Side-chain changes in a nanobody directed at a Streptomyces TlpA family reductase

The site on this TlpA family protein disulfide reductase poses a mixed chemical problem: nonpolar side chains, exposed strand backbone and charged groups lie close together, and a binder must cover the first while satisfying the others. All structures and outcomes here are computed, and remain plausible but untested predictions.

Target: MRGKVVVVNAWASWCGPCRAEAPGLSLVHKELRGKGLRVVGVNADVSGGKARAFEKDAELLYPSLHDPQGRQLLRIPKGVVNTVGYPFTIIVDPEGRIAAARLGAIDETELKRLVVPLLPA

Starting nanobody: QVQLVETGGGLVQPGGSLRLSCAASGFTFSNYFMGWARQVPGKGLEWVSYIWNEIFKYYQDSVKGRFTISRDNAKSTVYLQMNSLKPEDTAVYYCATSTEVIAGELSRASWGQGTQVTVSS

Predicted structure:
């Protein structure tokens, strides 16, 4: 996804705040993908079945990668997996560098505040 | 309401050590970045270090190898162990917290009252 602003959203199906933020993430993804934004979820559930059920129920408009306990893609070490709070969001700029990080739920307005300055005009 | 109380400052000779503590309350401690900034006399505020967890830490170049940030989520406390102190480390040290990092800095932080560190013969 070089040349795009990428919103990486870490989430789990058991996470109440993750359900609350999902509609706003879908809306931003839909609204801004023509301007160079992509939203990618990273699902930390141990089982992929619960993740797929969540995606269907919440009608997510963006794809997710399955990363049980955040071990592979998020690189969360085994010794700290139980201390990681979900959700969290990492913003990657067009050059592939981490431009911002947010812990906890993020709504549509806050997500736009972080990503719009990074988009090309 | 967010409250941050720093302790552990004082006068120390060059080459000495101090350990700063910051007790936090009024928020879910484990869901926040914690950090330390300092106000050097006659200069602006500069970030020293921040921490999400044991793996995600930052140190400014001038303190790498000498300062260690850590946190104890059970006690809602963040620490800054300062070794090999130099006169240039003289400053008021502030504890800070935020749910977001932008461009490598805590954004929209809440701040403590500060603790004086003086490194002098």
């Amino acid at each position: 996804m070089r040349g795009k602003v990428v919103v990486v959203n870490a989430w789990a199906s058991w996470c109440g705040p993750c359900r609350a933020e999902a509609p706003g993430l879908s809306l931003v993804h839909k609204e801004l993908r023509g301007k160079g934004l992509r939203v990618v979820g990273v699902n930390a559930d141990v089982s992929g079945g619960k993740a797929r059920a969540f995606e269907k129920d919440a009608e997510l408009l963006y794809p997710s990668l399955h990363d049980p306990q955040g071990r592979q893609l998020l690189r969360i070490p085994k010794g700290v997996v139980n201390t990681v709070g979900y959700p969290f969001t990492i913003i990657v700029d067009p050059e592939g560098r981490i431009a911002a990080a947010r812990l906890g739920a993020i709504d549509e307005t806050e997500l736009k505040r972080l990503v719009v300055p990074l988009l090309p005009a | 309401q967010v409250q941050l109380v720093e302790t552990g400052g004082g006068l120390v000779q060059p080459g000495g050590s101090l350990r700063l503590s910051c007790a936090a309350s009024g928020f879910t401690f484990s869901n926040y970045f914690m950090g330390w900034a300092r106000q050097v006399p006659g200069k602006g505020l500069e970030w020293v270090s921040y921490i999400w967890n044991e793996i995600f830490k930052y140190y400014q170049d001038s303190v790498k190898g000498r300062f260690t940030i850590s946190r104890d989520n059970a006690k809602s406390t963040v620490y800054l162990q300062m070794n090999s102190l130099k006169p240039e480390d003289t400053a008021v040290y502030y504890c800070a917290t935020s749910t977001e990092v932008i461009a490598g800095e805590l954004s929209r932080a809440s701040w403590g009252q500060g603790t004086q560190v003086t490194v002098s013969s």

Numbering is sequential along each chain, not by an antibody scheme. Target residues are labelled as such; all others are the nanobody's. Each candidate is built on, and compared with, the best design so far, called the parent.

1. Phe33Gly+Arg108Trp. Phe33 in CDR1 rests on target Leu103, while Arg108 in CDR3 forms a salt bridge with target Glu110 and lies against target Arg113. In a word, the prediction is worse, and by far. No reliable binding arrangement emerges. Losing the ring, the ion pair or both could be responsible.

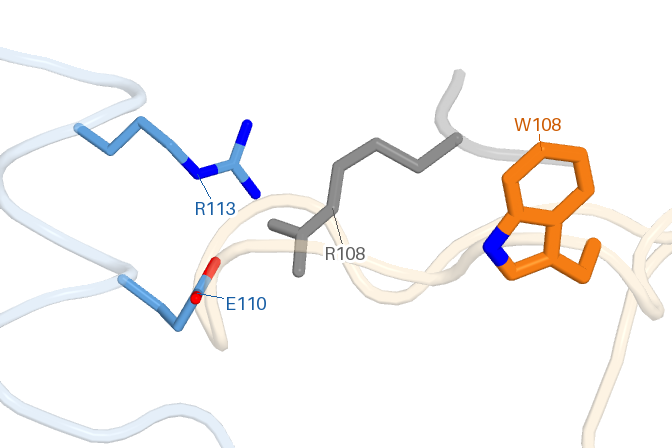
Arg108Trp laid onto the parent's pose near target Glu110 and Arg113, with the old side chain gray, the new one orange and target residues blue. Throughout, dashed lines are the polar contacts of just the one model drawn; the text counts only contacts that most of the models share.

2. Phe33Glu+Arg108Gln. The same leucine contact and salt bridge are exchanged, now for polar residues. The computed result is much weaker binding. The complex is left undefined; a carboxylate probably suits target Leu103 poorly, and glutamine offers target Glu110 no countercharge.

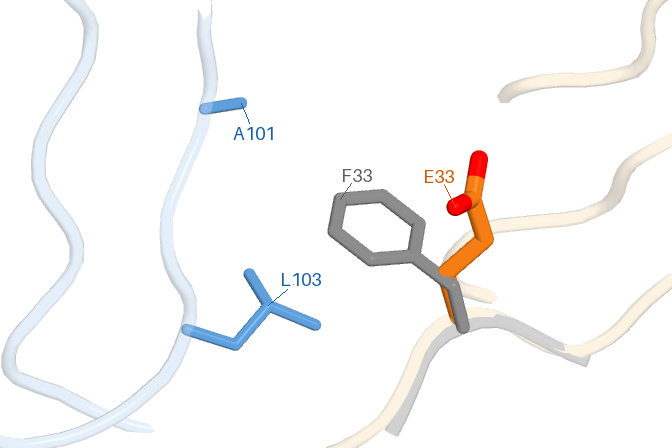
Phe33Glu laid onto the parent's pose beside target Ala101 and Leu103.

3. Phe33Arg+Thr99Gly+Val101Trp. Phe33 covers target Leu103. In CDR3, Thr99 and Val101 pair backbone to backbone with target Leu103 and Ala101, and Thr99 also hydrogen-bonds to target Arg102. Against the parent, this candidate loses heavily on predicted affinity. It cannot be placed with confidence. Flexible glycine and bulky tryptophan may disturb the pairing, though the ring is also gone.

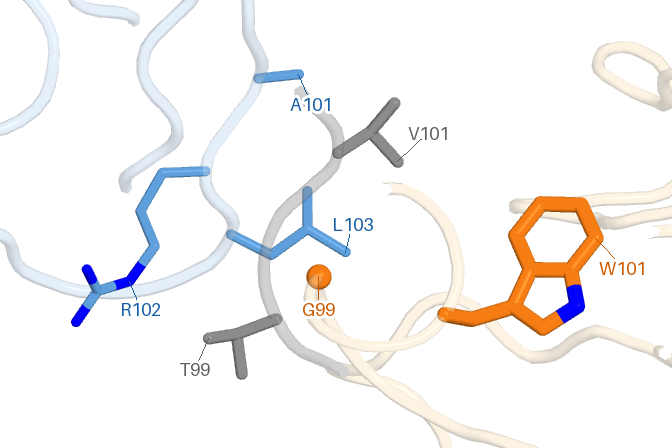
Thr99Gly+Val101Trp laid onto the parent's pose along target Ala101, Arg102 and Leu103.

4. Phe33Leu+Thr99Trp+Val101Met. These changes again concern the contacts with target Ala101, Arg102 and Leu103. The candidate is expected to bind far less tightly than the parent. Its position is uncertain although residue 33 stays nonpolar. Replacing two β-branched residues, which favor extended backbone, may contribute.

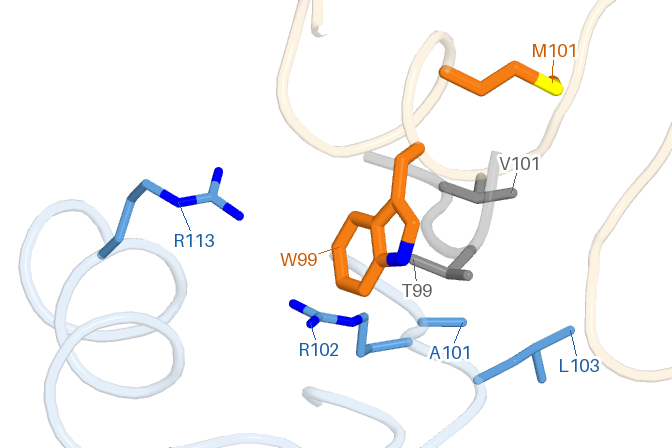
Thr99Trp+Val101Met laid onto the parent's pose near target Ala101, Arg102, Leu103 and Arg113.

5. Ile55Asn+Thr99Lys+Ile102Val. Ile55 in CDR2 touches target Pro77, Thr99 bonds to target Arg102 and Leu103, and Ile102 leans on target Leu114. The one-word forecast is better. Asn55 keeps the proline contact and adds a hydrogen bond to the backbone of target Arg75. Lys99 retains only the backbone pairing, and Val102 just grazes target Ala99, Ala100 and Leu114. The new bond may outweigh these losses, although no change is isolated. This candidate becomes the parent.

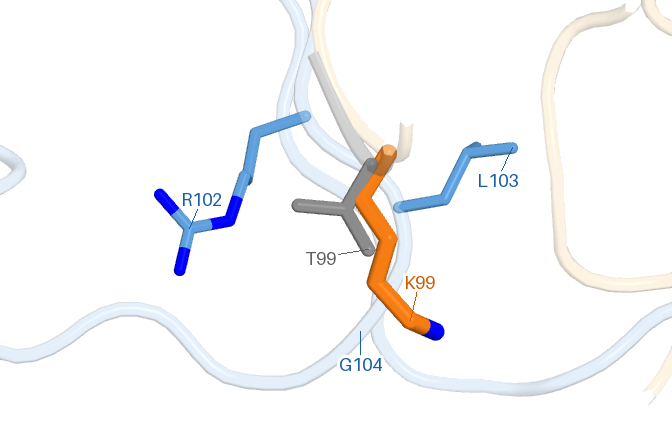
Thr99Lys beside target Arg102, Leu103 and Gly104.

6. Lys99Trp+Glu100Trp+Arg108Ile. Lys99 pairs with target Leu103, Glu100 forms salt bridges with target Arg102 and Arg113, and Arg108 with target Glu110. Binding is computed to weaken sharply. No dependable pose is found, plausibly because large nonpolar groups leave the target's charges without partners.

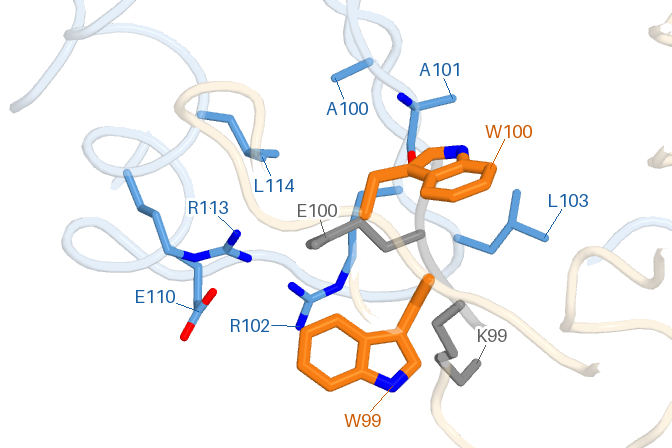
Lys99Trp+Glu100Trp laid onto the parent's pose near target Arg102, Leu103, Glu110 and Arg113.

7. Ser30Pro+Phe33Glu+Asn55Tyr. Ser30 brushes target Thr83, Phe33 covers target Ala101 and Leu103, and Asn55 meets target Arg75 and Pro77. On predicted affinity, the candidate falls far behind the parent. The complex is unresolved. Charge against a nonpolar patch and loss of the asparagine's hydrogen bond are both possible causes.

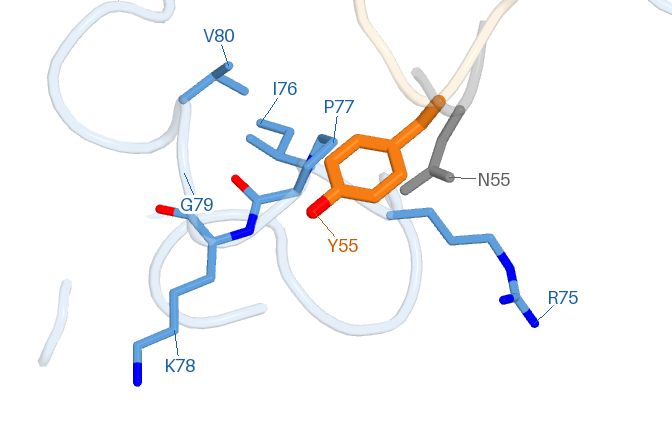
Asn55Tyr laid onto the parent's pose by the target loop from Arg75 to Val80.

8. Phe56Ile+Lys99Arg+Val101Ile. Phe56 in CDR2 lies against target Ile98, while Lys99 and Val101 pair with the target strand. The model suggests this candidate should bind less tightly. Ile56 has no lasting contact, and Asn55 loses its hydrogen bond. The strand pairing survives, and Arg99 adds bonds to the backbone of target Leu103 and Ala105, but sits near the like charge of target Arg102. That repulsion and the CDR2 losses may outweigh the gain.

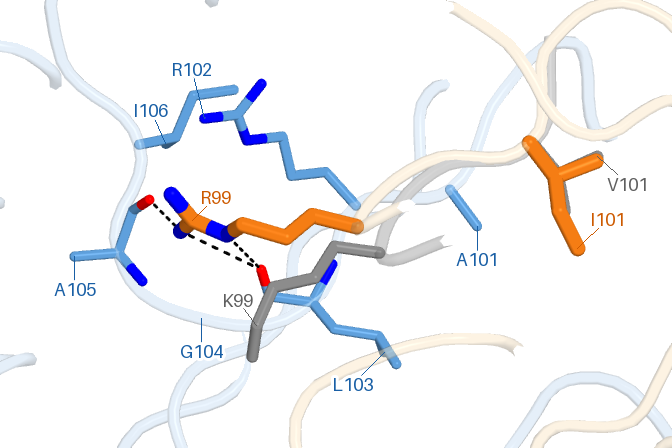
Lys99Arg+Val101Ile along target Ala101 to Ile106.

9. Asn53Thr+Tyr58His+Leu106Phe. Asn53 in CDR2 touches target Pro77; Tyr58 and Leu106 have no regular target partner. Put briefly, the prediction is better. Thr53 only skims target Val84, His58 and Phe106 make no lasting contact, and Trp52 now reaches target Leu74. A subtle repositioning of CDR2 is possible, but the contacts give no clear explanation. All three changes are carried forward.

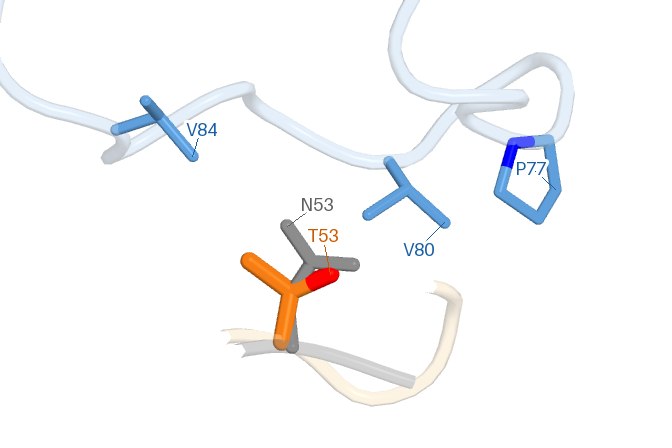
Asn53Thr near target Pro77, Val80 and Val84.

10. Tyr32Ile+Phe33Asp. Tyr32 lightly touches target Leu103, and Phe33 covers both that residue and target Ala101. The calculation gives far weaker binding. No convincing complex forms, probably because a short, charged aspartate cannot cover this nonpolar surface, though Ile32 may share the blame.

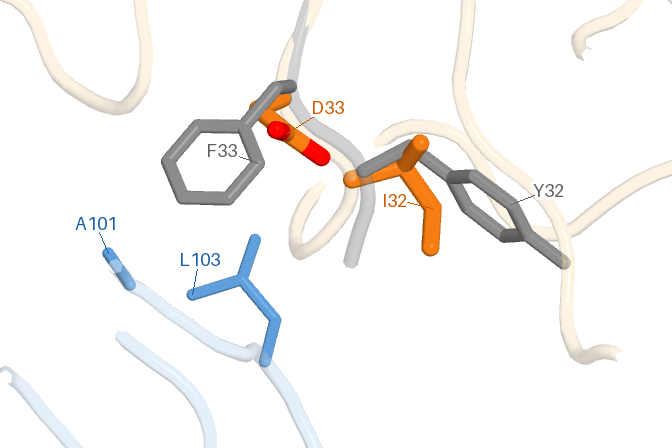
Tyr32Ile+Phe33Asp laid onto the parent's pose beside target Ala101 and Leu103.

11. Ala103Arg+Gly104Asn. In CDR3, Ala103 pairs with the backbone of target Ala99, and Gly104 has no persistent contact. Against the parent, this candidate wins on predicted affinity. Arg103 preserves the pairing, and Asn104 finds no partner. Elsewhere, Asn31 bonds to the backbone of target Gly85 and Thr53 settles on target Pro77, while Trp52 leaves target Leu74. The benefit may therefore be indirect. Both changes are kept.

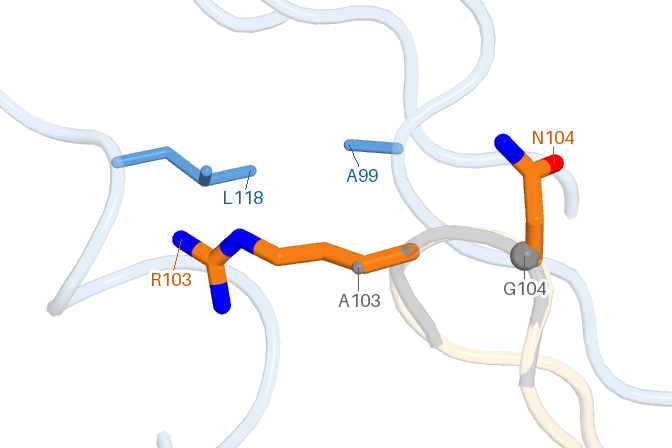
Ala103Arg+Gly104Asn near target Ala99 and Leu118.

12. Trp52Tyr+Phe56Ile+Glu100Arg. Trp52 spans target Val84, Phe88 and Leu103; Phe56 covers target Ile90, Ile98 and Ala101; and Glu100 pairs with target Arg102 and Arg113. The candidate is expected to bind much less tightly. Its placement is unreliable. Smaller side chains probably cover less nonpolar surface, and the reversed charge would face the target's arginines.

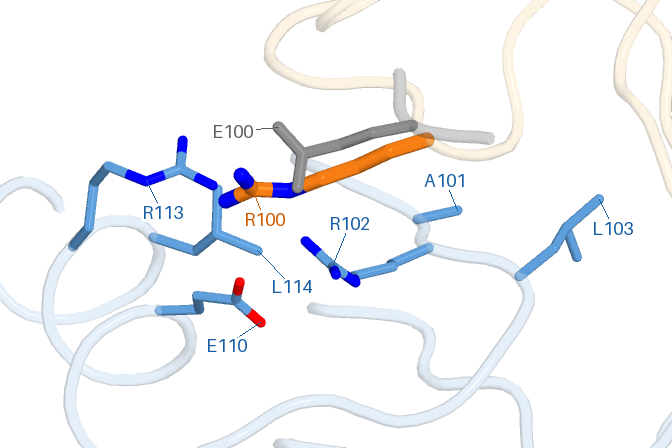
Glu100Arg laid onto the parent's pose near target Arg102, Glu110 and Arg113.

13. Lys57Ile+Val101Ile+Glu105Arg. Of these residues, only Val101 consistently meets the target, pairing with the backbone of target Ala101. In a word, the modelled outcome is worse. The pairing persists, Ile57 and Arg105 stay unengaged, and Trp52 regains target Leu74. However, Asn31, Thr53 and Phe56 lose their contacts with target Gly85, Pro77 and Ile90, respectively. This suggests a shifted fit whose cause is unclear.

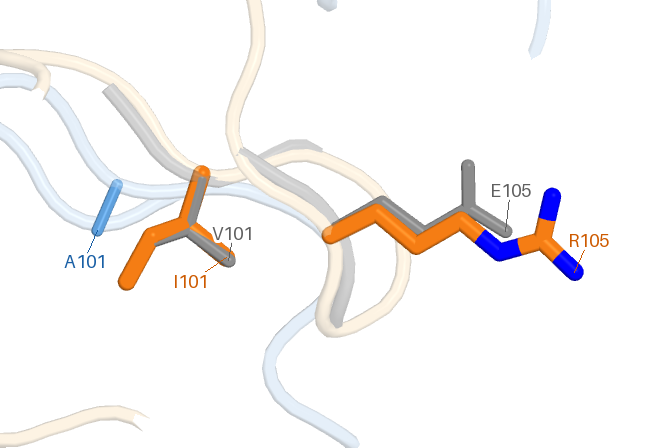
Val101Ile+Glu105Arg with target Ala101.

14. Tyr32Trp+Phe56Thr. Tyr32 grazes target Leu103, and Phe56 lies across target Ile90, Ile98 and Ala101. Computed binding is much weaker. Trp32 keeps the same marginal contact, whereas Thr56 disengages and Thr53 loses target Pro77. The missing phenyl ring is the likelier cause, since isoleucine also fails to hold a contact here in candidate 8.

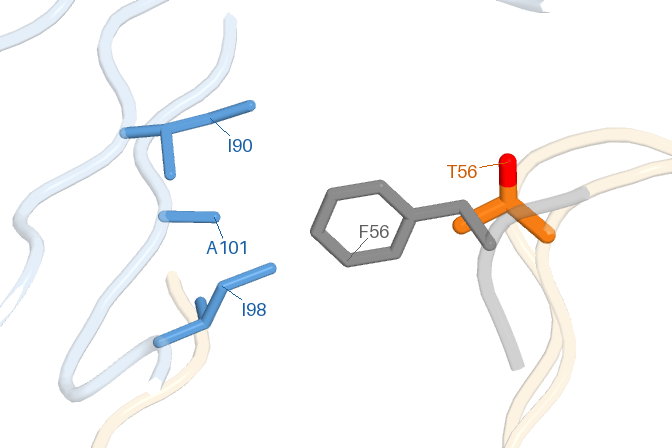
Phe56Thr beside target Ile90, Ile98 and Ala101.

15. Trp52Asn+Thr53Ser+Asn55Tyr. Trp52 spans target Val84, Phe88 and Leu103, Thr53 touches target Pro77, and Asn55 bonds to target Arg75. Against the parent, the candidate loses by a wide margin on predicted affinity. Asn52 reaches only target Leu103, Ser53 detaches, and Tyr55 lies on target Arg75 and Pro77 without the hydrogen bond. Asn31 also loses target Gly85, and Phe56 loses target Ile98. Smaller residues at 52 and 53 probably loosen the fit of CDR2.

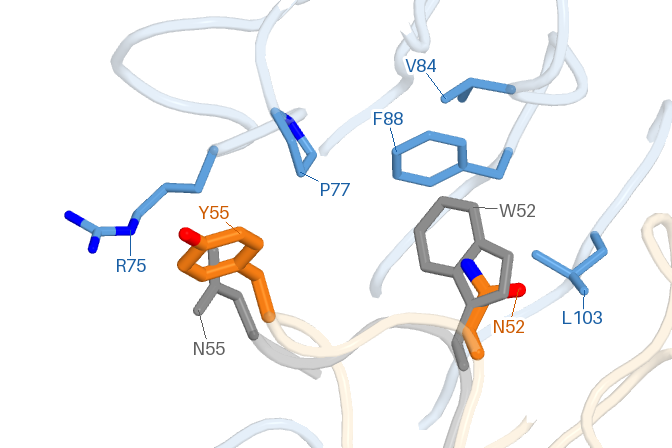
Trp52Asn+Asn55Tyr near target Arg75, Pro77, Val84, Phe88 and Leu103.

16. Phe33Ala+Asn55Asp. Phe33 covers target Ala101 and Leu103, and Asn55 bonds to the backbone of target Arg75. By prediction, the candidate should bind far less tightly. Ala33 makes no steady contact, and Asp55 meets target Lys78 instead, perhaps because a carboxylate cannot donate a hydrogen bond. Asn31 and Trp52 pick up target Leu103 and Ala101, and Phe56 gains target Phe88, but the contacts with target Gly85 and Pro77 disappear. The rearrangement apparently fails to compensate.

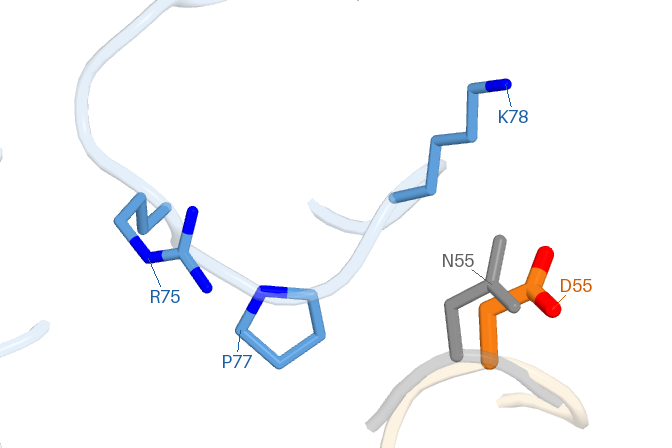
Asn55Asp near target Arg75, Pro77 and Lys78.

The best design is candidate 11, which carries Asn53Thr+Ile55Asn+Tyr58His+Thr99Lys+Ile102Val+Ala103Arg+Gly104Asn+Leu106Phe. It is predicted to bind far better than the starting nanobody, with a confidently modelled interface.

Final nanobody: QVQLVETGGGLVQPGGSLRLSCAASGFTFSNYFMGWARQVPGKGLEWVSYIWTENFKHYQDSVKGRFTISRDNAKSTVYLQMNSLKPEDTAVYYCATSKEVVRNEFSRASWGQGTQVTVSS

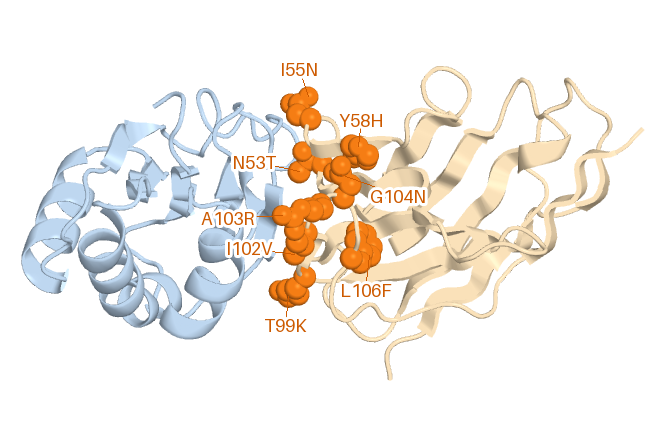
The final complex, with the target pale blue, the nanobody pale orange and side chains that differ from the start as orange spheres.

The predictions favor large aromatic side chains over the target's nonpolar face: Phe33 on target Ala101 and Leu103, Trp52 on target Val84, Phe88 and Leu103, and Phe56 on target Ile90, Ile98 and Ala101. They also favor a CDR3 whose residues 99, 101 and 103 pair with the backbone of target Leu103, Ala101 and Ala99, accommodating lysine, valine and arginine, with an acidic residue at 100 facing target Arg102 and Arg113. At the rim, the neutral amides Asn31 and Asn55 suit the backbone of target Gly85 and Arg75, and Thr53 suits target Pro77.

Because changes always come in groups, individual assignments remain inferences. With that caveat, the predictions argue against shrinking or charging the aromatic positions, removing the acid at 100, placing glycine or tryptophan at 99, enlarging Val101, or replacing Asn55 with tyrosine or aspartate.